# Minibinder swaps against Tilletia Mediator subunit 31

The binder covers a mostly helical surface near the C-terminal end of the target, where methionines, alanines and aromatic side chains lie among a few charged residues. The target is Mediator of RNA polymerase II transcription subunit 31 from Tilletia, and the binder is an 88-residue minibinder.

Target sequence: MSAPLPLPLPASSPTPPTPAEREANQTRFSTELEFVSALSSPAYLASLAQRGVLHDARFVRYLHYLAQHWRTPEYARFVRYPAGLTMLGYLLEEDFRGAVGAEGWEEMARNKMVGHWATWRTASSSS

Starting binder: MPEKTPEEIFEEIIRLGRGYFSEEQIRRIRAIIEEFERNMPDYMQASIYMKRIRKVLAEVKREHPGVDLKKVVRALYGLAEYAESRNR

Predicted starting complex, target first:
């Protein structure tokens, strides 16, 4: 079992990072940001459920790691779509991870996301 | 426009599935909806309860392979809509 990704390098490192270390940090930051942002996509979440990823203990640890860092103001400011951070919070719950794989979940979630993009939700049109 | 209440959704589910639910299955669906009402989930969290009810529907489908539960499944979305309307 691979351990969760390590925490970001401490801000007070006693030596300046090498060029290789800077590149690795930038890659990790970009990779994590892309993943958190992708959590705003119901289709992506449904695909994770279909592949069984949402029940993998290593993946669940990764979700907790991301929540610990990306839900702070320091990191959250880089997330263009706050829905990804909201979804990350829901995914920390085992019952919610189980619900993502259920039939119809993607459509249900997509309907909510459309509402978040508009200033007006058409709740009456969904009845 | 008023959303259906959880009680109205329960009654619709049972009506649409009349003849196929056992008494035990009816009790399980009712208990899930009562828990939904107590816990006041938001729109996304409603999916947890919808999945639990779908589990009962899967049993019904296995017991009655020819049954058409599409309308029952559609009625389940009312739980999410009710949860959303409560946030206003």
């Amino acid at each position: 079992m691979s351990a969760p990704l390590p925490l970001p390098l401490p801000a007070s490192s006693p030596t300046p990072p090498t060029p290789a270390e800077r590149e690795a940090n930038q890659t990790r930051f970009s990779t994590e940001l892309e993943f958190v942002s992708a959590l705003s996509s119901p289709a992506y979440l449904a695909s994770l459920a279909q592949r069984g990823v949402l029940h993998d203990a290593r993946f669940v640890r990764y979700l907790h790691y991301l929540a610990q860092h990306w839900r702070t103001p320091e990191y959250a400011r880089f997330v263009r779509y706050p829905a990804g951070l909201t979804m990350l919070g829901y995914l920390l719950e085992e019952d919610f991870r189980g619900a993502v794989g259920a039939e119809g979940w993607e459509e249900m979630a997509r309907n909510k996301m459309v509402g978040h993009w508009a200033t007006w939700r058409t709740a009456s049109s969904s009845s | 426009m008023p959303e259906k209440t959880p009680e109205e959704i329960f009654e619709e589910i049972i009506r649409l599935g009349r003849g196929y639910f056992s008494e035990e299955q009816i009790r399980r669906i009712r208990a899930i909806i009562e828990e939904f009402e107590r816990n006041m989930p938001d729109y996304m969290q409603a999916s947890i309860y919808m999945k639990r009810i779908r589990k009962v529907l899967a049993e019904v489908k296995r017991e009655h392979p020819g049954v058409d539960l599409k309308k029952v499944v559609r009625a389940l979305y009312g739980l999410a809509e009710y949860a959303e309307s409560r946030n206003r």

At the start, binder helix 3 supplies much of the interface. Its Met44 sits among target Met87, Tyr90, Phe96 and Trp105, and its Arg54 pairs with target Glu103. From helix 4, Tyr77 rests on target Met108 and Glu84 pairs with target Lys112.

All structures and changes in binding here come from computation, not experiment. Each mutant is made from and compared with the template, the best design so far. Swaps are always in the binder.

1. Tyr43Phe with Met50Leu sharply reduces predicted binding. In the template, loop residue Tyr43 hydrogen-bonds to the backbone of target Met108, and Met50 on helix 3 leans on the same residue. The mutant has no reliable placement on the target. Loss of the hydroxyl or the branched shape of leucine could be responsible.

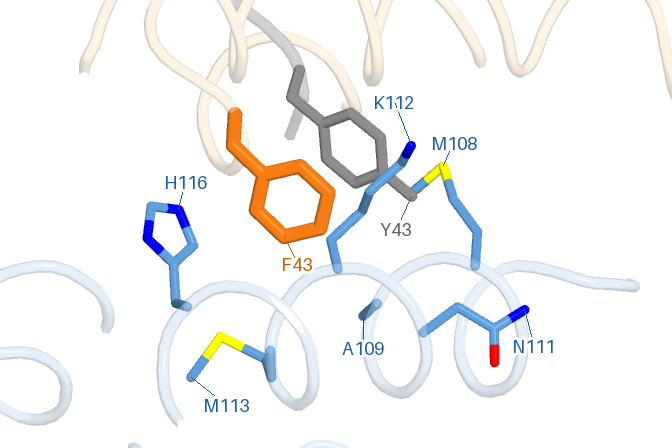
Tyr43Phe near target Met108 and Lys112, with the old side chain gray, the new one orange and target residues blue. Only one of the repeated predictions is pictured each time, with dashes for its possible hydrogen bonds; the text counts only contacts that most of the models share.

2. Lys51Glu with Glu84Phe outperforms the template in silico and replaces it. On helix 3, position 51 keeps target Gly98 and Ala99 and trades Ala102 for Asp95. Phe84 gives up a salt bridge to lie against target Lys112 and His116, plausibly using the lysine's hydrocarbon stem. The binder shifts, so that Arg52 gains a salt bridge to target Asp95 and Tyr43 leaves target Met108. Neither swap can be credited alone.

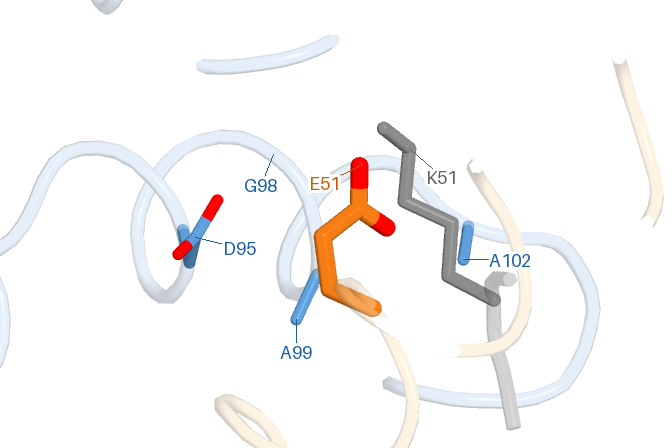
Lys51Glu beside target Asp95, Gly98, Ala99 and Ala102.

3. The mutant with Asp42Trp, Tyr43Asp, Ser47Val and Tyr77His is far inferior by the score. In the template, Asp42 hydrogen-bonds to target Tyr90, Ser47 to target Trp105 and Tyr77 to the target backbone. Valine cannot make serine's bond, and tryptophan adds much bulk to the loop, but without a trustworthy model of the complex the cause stays open.

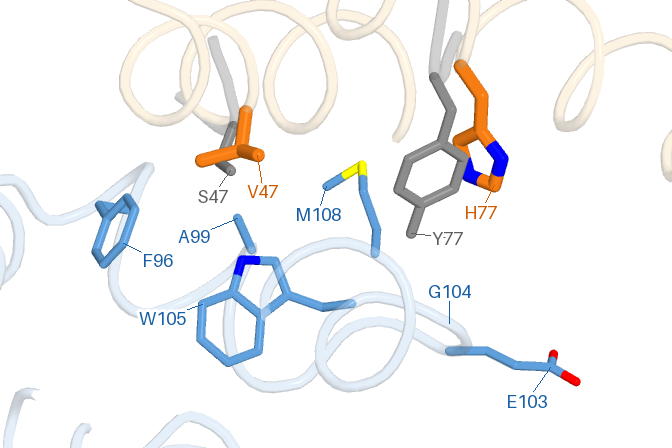
Ser47Val and Tyr77His with target Phe96, Glu103, Trp105 and Met108.

4. Glu51Asp and Arg52Tyr greatly reduce predicted binding. Both helix 3 positions touch target Asp95 in the template, and the mutant finds no convincing pose. Tyrosine cannot replace the arginine's salt bridge, and the shorter aspartate may cover target Gly98 and Ala99 less well.

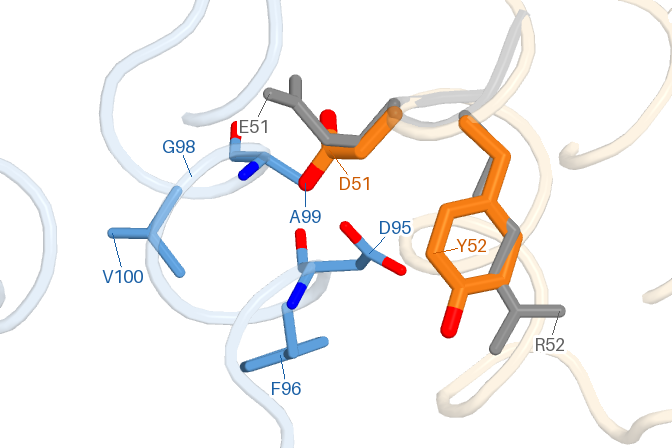
Glu51Asp and Arg52Tyr, laid onto the template's pose, near target Asp95, Gly98 and Ala99.

5. With Gln45Glu, Glu51Tyr, Lys55Arg and Phe84Glu, predicted binding is essentially unchanged, and the template stays. Glu45 still meets target Tyr90, Tyr51 covers the same patch as glutamate, and Arg55 keeps the salt bridge to target Asp95. Glu84 exchanges ring packing for a salt bridge to target Lys112 as the binder shifts. The swaps may each be neutral, or their effects may cancel.

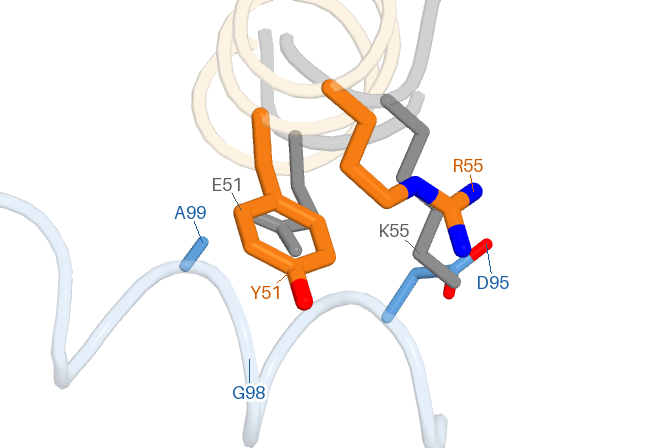
Glu51Tyr and Lys55Arg beside target Asp95, Gly98 and Ala99.

6. Asp42Glu, Met44Pro, Glu51Ile and Arg54Tyr together underperform badly in silico. The template's Met44 fills a hydrophobic site formed by target Met87, Tyr90, Ala109 and Met113, and Arg54 touches target Ala102. Proline probably reaches less of that site, though the mutant's placement is uncertain and the other swaps may contribute.

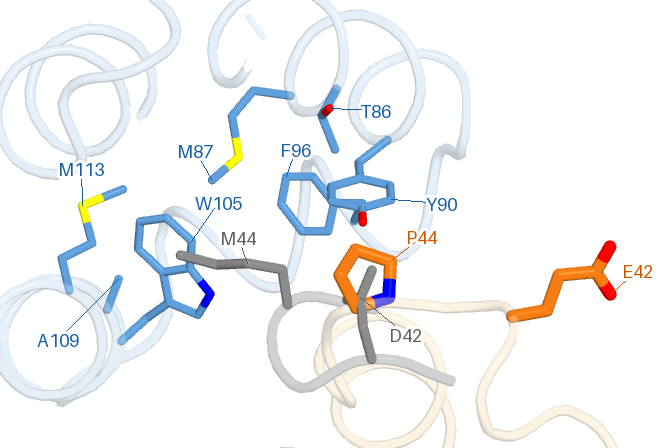
Met44Pro and Asp42Glu, laid onto the template's pose, near target Met87, Tyr90 and Met113.

7. Val67Ile with Asn87Arg improves predicted binding, and both loop swaps carry forward. Position 67 has no lasting contact with the target before or after, while Arg87 only grazes target His116. The contacts do not explain the gain.

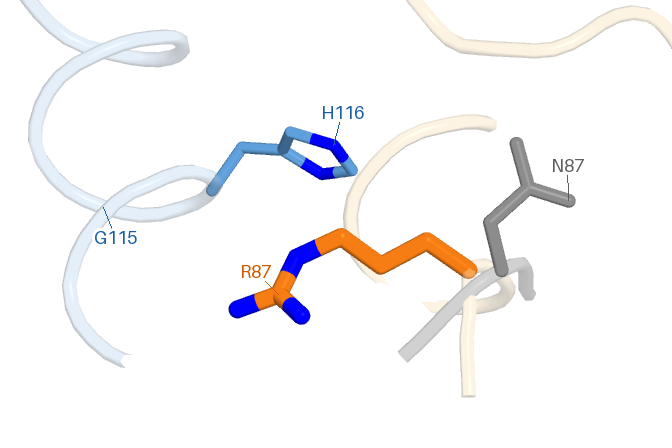
Asn87Arg near target Gly115 and His116.

8. Combining Tyr43His, Met44Phe, Lys55Arg and Tyr77Phe gives a mutant far inferior by the score. In the template, Tyr43 lies against target Lys112, Met44 occupies the hydrophobic site and Tyr77 bonds to the target backbone. No dependable pose emerges. A rigid ring at 44 might fit poorly where methionine can bend, but that swap is not isolated.

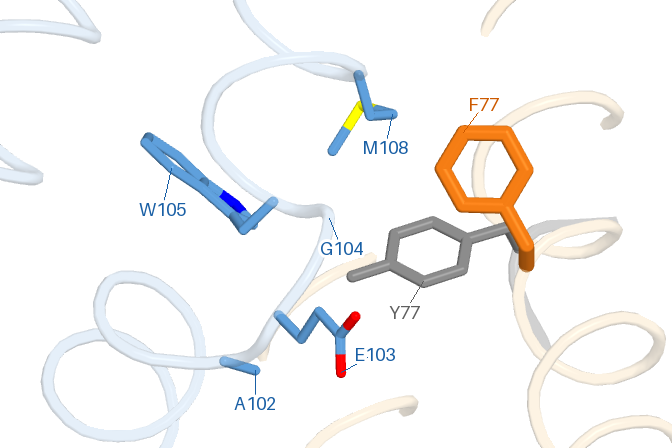
Tyr77Phe, laid onto the template's pose, near target Glu103, Gly104, Trp105 and Met108.

9. Lys55Arg with Arg87Tyr reduces predicted binding. Arg55 retains the salt bridge to target Asp95, Tyr87 rests on target His116 and hydrogen-bonds to it, and binder Tyr43 also gains a bond to that histidine. The loss is not evident from these contacts, so added hydrogen bonds alone are a poor guide.

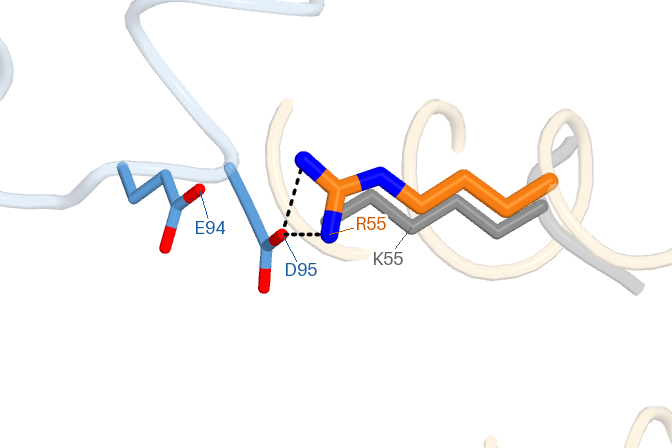
Lys55Arg beside target Glu94 and Asp95.

10. The Glu51Asp and Arg87Tyr mutant underperforms by a wide margin in silico. It cannot be placed reliably, whereas the template's Glu51 lies over target Asp95, Gly98 and Ala99. Tyr87 allows a pose in mutant 9, and Asp51 also appears in mutant 4, so suspicion falls on aspartate, which holds its charge closer to the backbone.

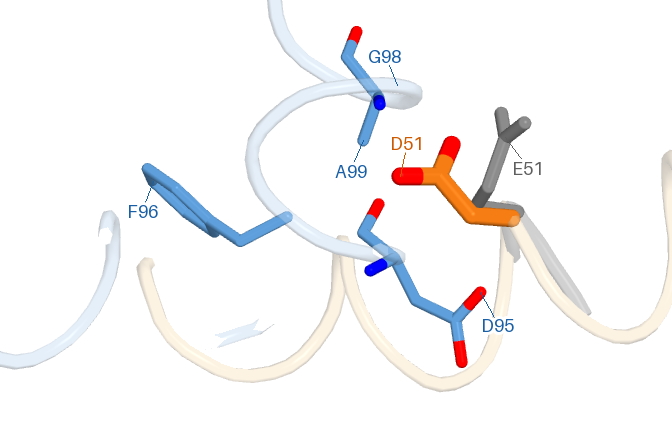
Glu51Asp, laid onto the template's pose, near target Asp95, Gly98 and Ala99.

11. With Arg54Leu and Phe84Glu, predicted binding is much reduced. In the template, Arg54 touches target Ala102 and Phe84 spans target Lys112, Gly115 and His116. The mutant's contacts are uncertain. Since Glu84 is tolerated in mutant 5, losing the long, charged arginine seems the likelier cause.

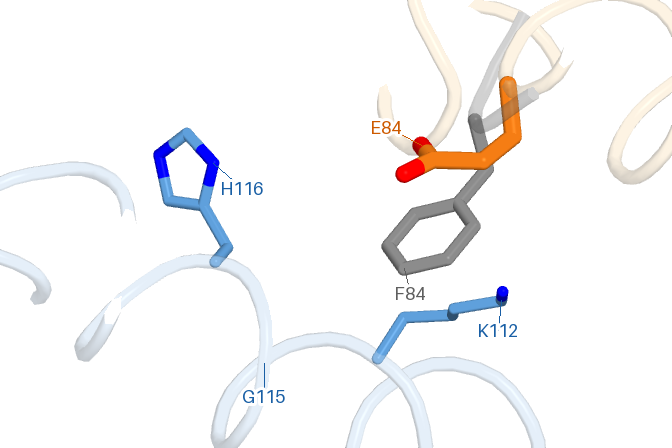
Phe84Glu with target Lys112, Gly115 and His116.

12. Arg52Gly, Tyr77Ile, Glu81Asn and Phe84Tyr leave the design markedly inferior by the score. The swaps remove the charges that pair Arg52 with target Asp95 and Glu81 with target Lys112, along with the ring over target Gly104 and Met108. Glycine may also loosen helix 3. There is no credible pose to help separate these effects.

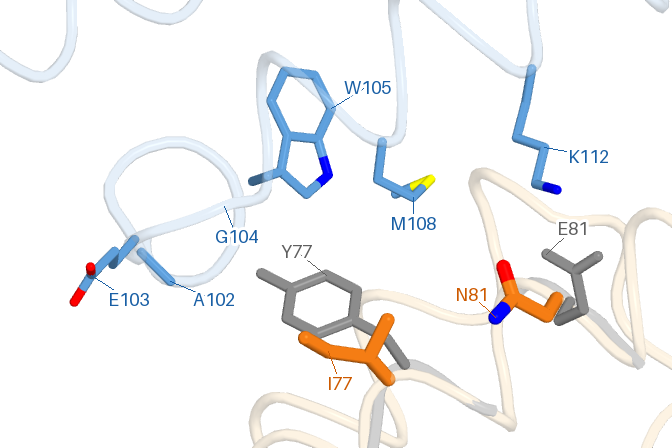
Tyr77Ile and Glu81Asn, laid onto the template's pose, near target Gly104, Met108 and Lys112.

13. The mutant with Met44Ile, Glu51Tyr, Arg74Lys and Tyr77Phe is superior by the score and becomes the template. Ile44 stays in the hydrophobic site, exchanging target Met113 for Phe96. Tyr51 keeps glutamate's contacts without putting a negative charge beside target Asp95, which may help. Phe77 loses the backbone hydrogen bonds but still covers target Gly104 and Met108, suggesting that the hydroxyl is dispensable. Position 74 remains without a stable target contact, and binder Arg54 gains a bond to the backbone of target Glu103. The gain belongs to the set as a whole.

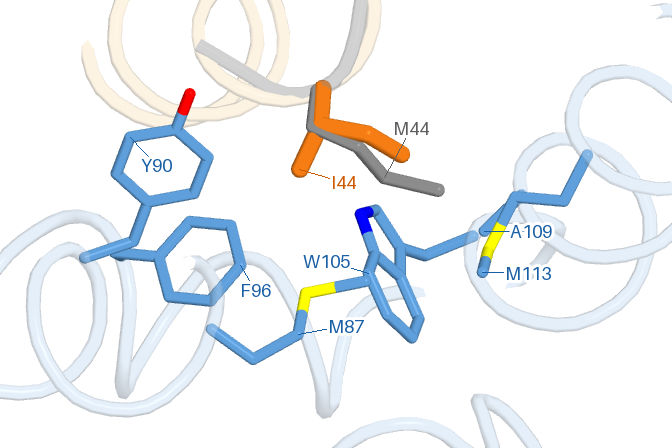
Met44Ile among target Met87, Tyr90, Phe96, Ala109 and Met113.

14. Tyr51Asn with Arg54Lys strongly reduces predicted binding. Asn51 keeps the same neighbours and adds a bond to the backbone of target Asp95, while binder Lys55 gains a salt bridge to target Glu94. Lys54, however, loses the backbone bond to target Glu103 and hardly reaches Ala102. The new polar contacts apparently cannot make up for the lost ring and guanidinium group.

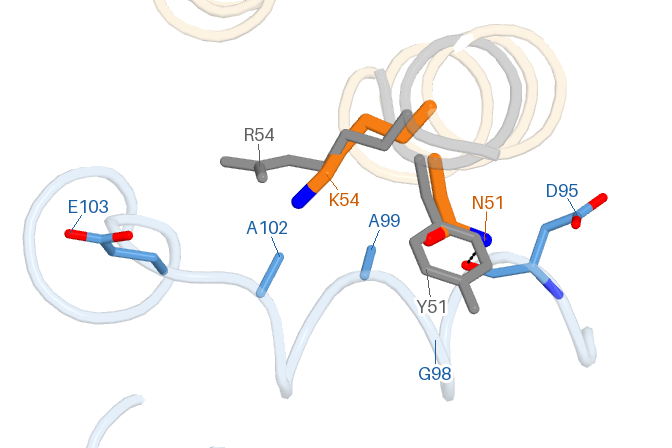
Tyr51Asn and Arg54Lys beside target Asp95, Ala99, Ala102 and Glu103.

15. Together, Tyr43Gln, Ser47Glu, Arg54Leu and Phe84Leu heavily underperform in silico. The template's small Ser47 fits against target Phe96 and bonds to Trp105, where glutamate would probably crowd the site and bury a charge. The rings beside target Lys112 and the arginine that bonds to target Glu103 also go. The modelled complex is too uncertain to show which loss matters.

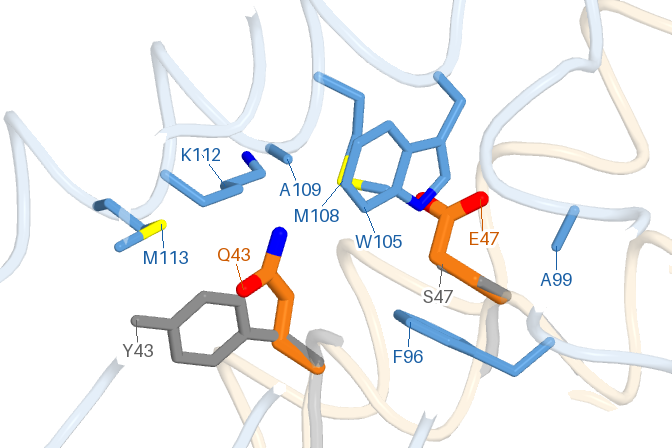
Ser47Glu and Tyr43Gln, laid onto the template's pose, near target Phe96, Trp105 and Lys112.

16. With Ile44Met, Tyr51Met, Ala80Tyr and Glu81Lys, the design is far inferior by the score. Met44 trades target Phe96 for Met113, Met51 keeps tyrosine's neighbours, and the bulkier Tyr80 meets target Met108 as alanine does. Lys81 loses the salt bridge to target Lys112 and scarcely contacts it. Repulsion between the lysines is a plausible contributor.

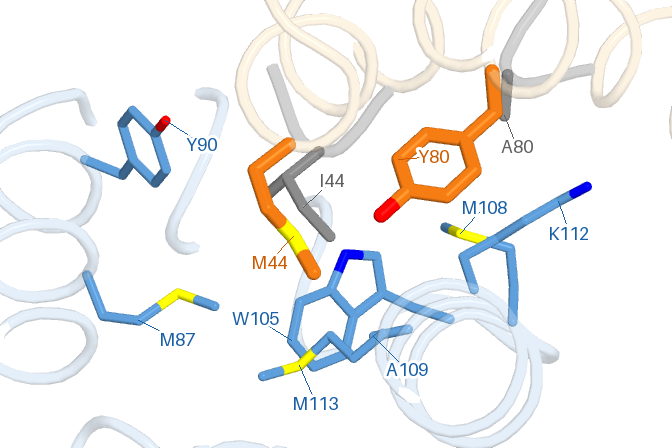
Ile44Met and Ala80Tyr with target Met87, Tyr90, Met108 and Met113.

17. Tyr43Phe, Gln45Glu, Tyr51His and Phe84Glu reduce predicted binding substantially. Phe43 touches target Lys112, Met113 and His116 but cannot hydrogen-bond to the histidine, which now bonds to binder Arg87. Positions 45 and 51 keep their partners, Glu84 pairs with target Lys112, and binder Ile44 loses target Ala109. Glu45 and Glu84 are tolerated in mutant 5, which tentatively points to the swaps at 43 or 51.

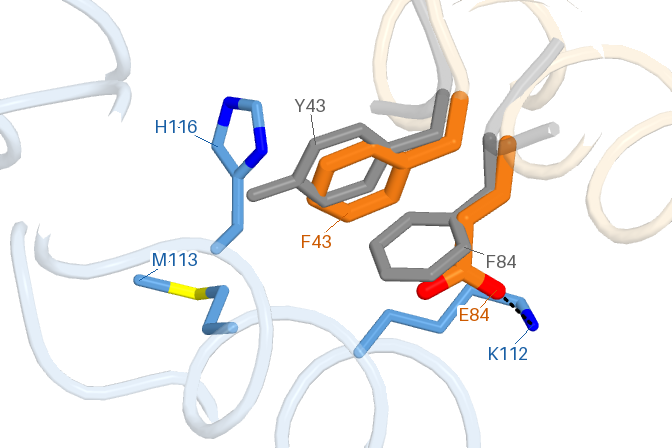
Tyr43Phe and Phe84Glu beside target Lys112, Met113 and His116.

The best design overall is mutant 13, which is far superior to the start by the score and has a confidently predicted interface. It carries Met44Ile, Lys51Tyr, Val67Ile, Arg74Lys, Tyr77Phe, Glu84Phe and Asn87Arg.

Final binder: MPEKTPEEIFEEIIRLGRGYFSEEQIRRIRAIIEEFERNMPDYIQASIYMYRIRKVLAEVKREHPGIDLKKVVKALFGLAEYAFSRRR

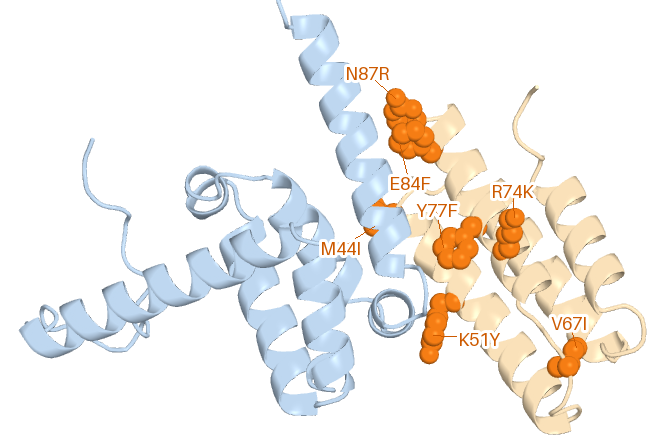
The final complex, with the target pale blue, the binder pale orange and side chains that differ from the start as orange spheres.

Against this target, the predictions favor a hydrophobic centre edged with complementary charges. On binder helix 3, that means an aliphatic residue at 44 for target Met87, Tyr90, Phe96 and Ala109, a small hydrogen-bonding Ser47 by target Trp105, and Ile48 against target Phe96. Tyrosine suits position 51, over target Gly98 and Ala99. Binder Arg52 and Lys55 answer target Asp95, and Arg54 reaches the backbone of target Glu103.

On helix 4, they favor an aromatic ring at 77 over target Gly104 and Met108, with Glu81 and Phe84 meeting target Lys112. In the loop before helix 3, Asp42 and Tyr43 hydrogen-bond to target Tyr90 and His116, respectively.

The predictions disfavor short polar residues at 51, proline or phenylalanine at 44, and replacement of binder Tyr43, Ser47, Arg52, Arg54 or Glu81. Every mutant combines swaps, so these preferences for single positions remain inferences.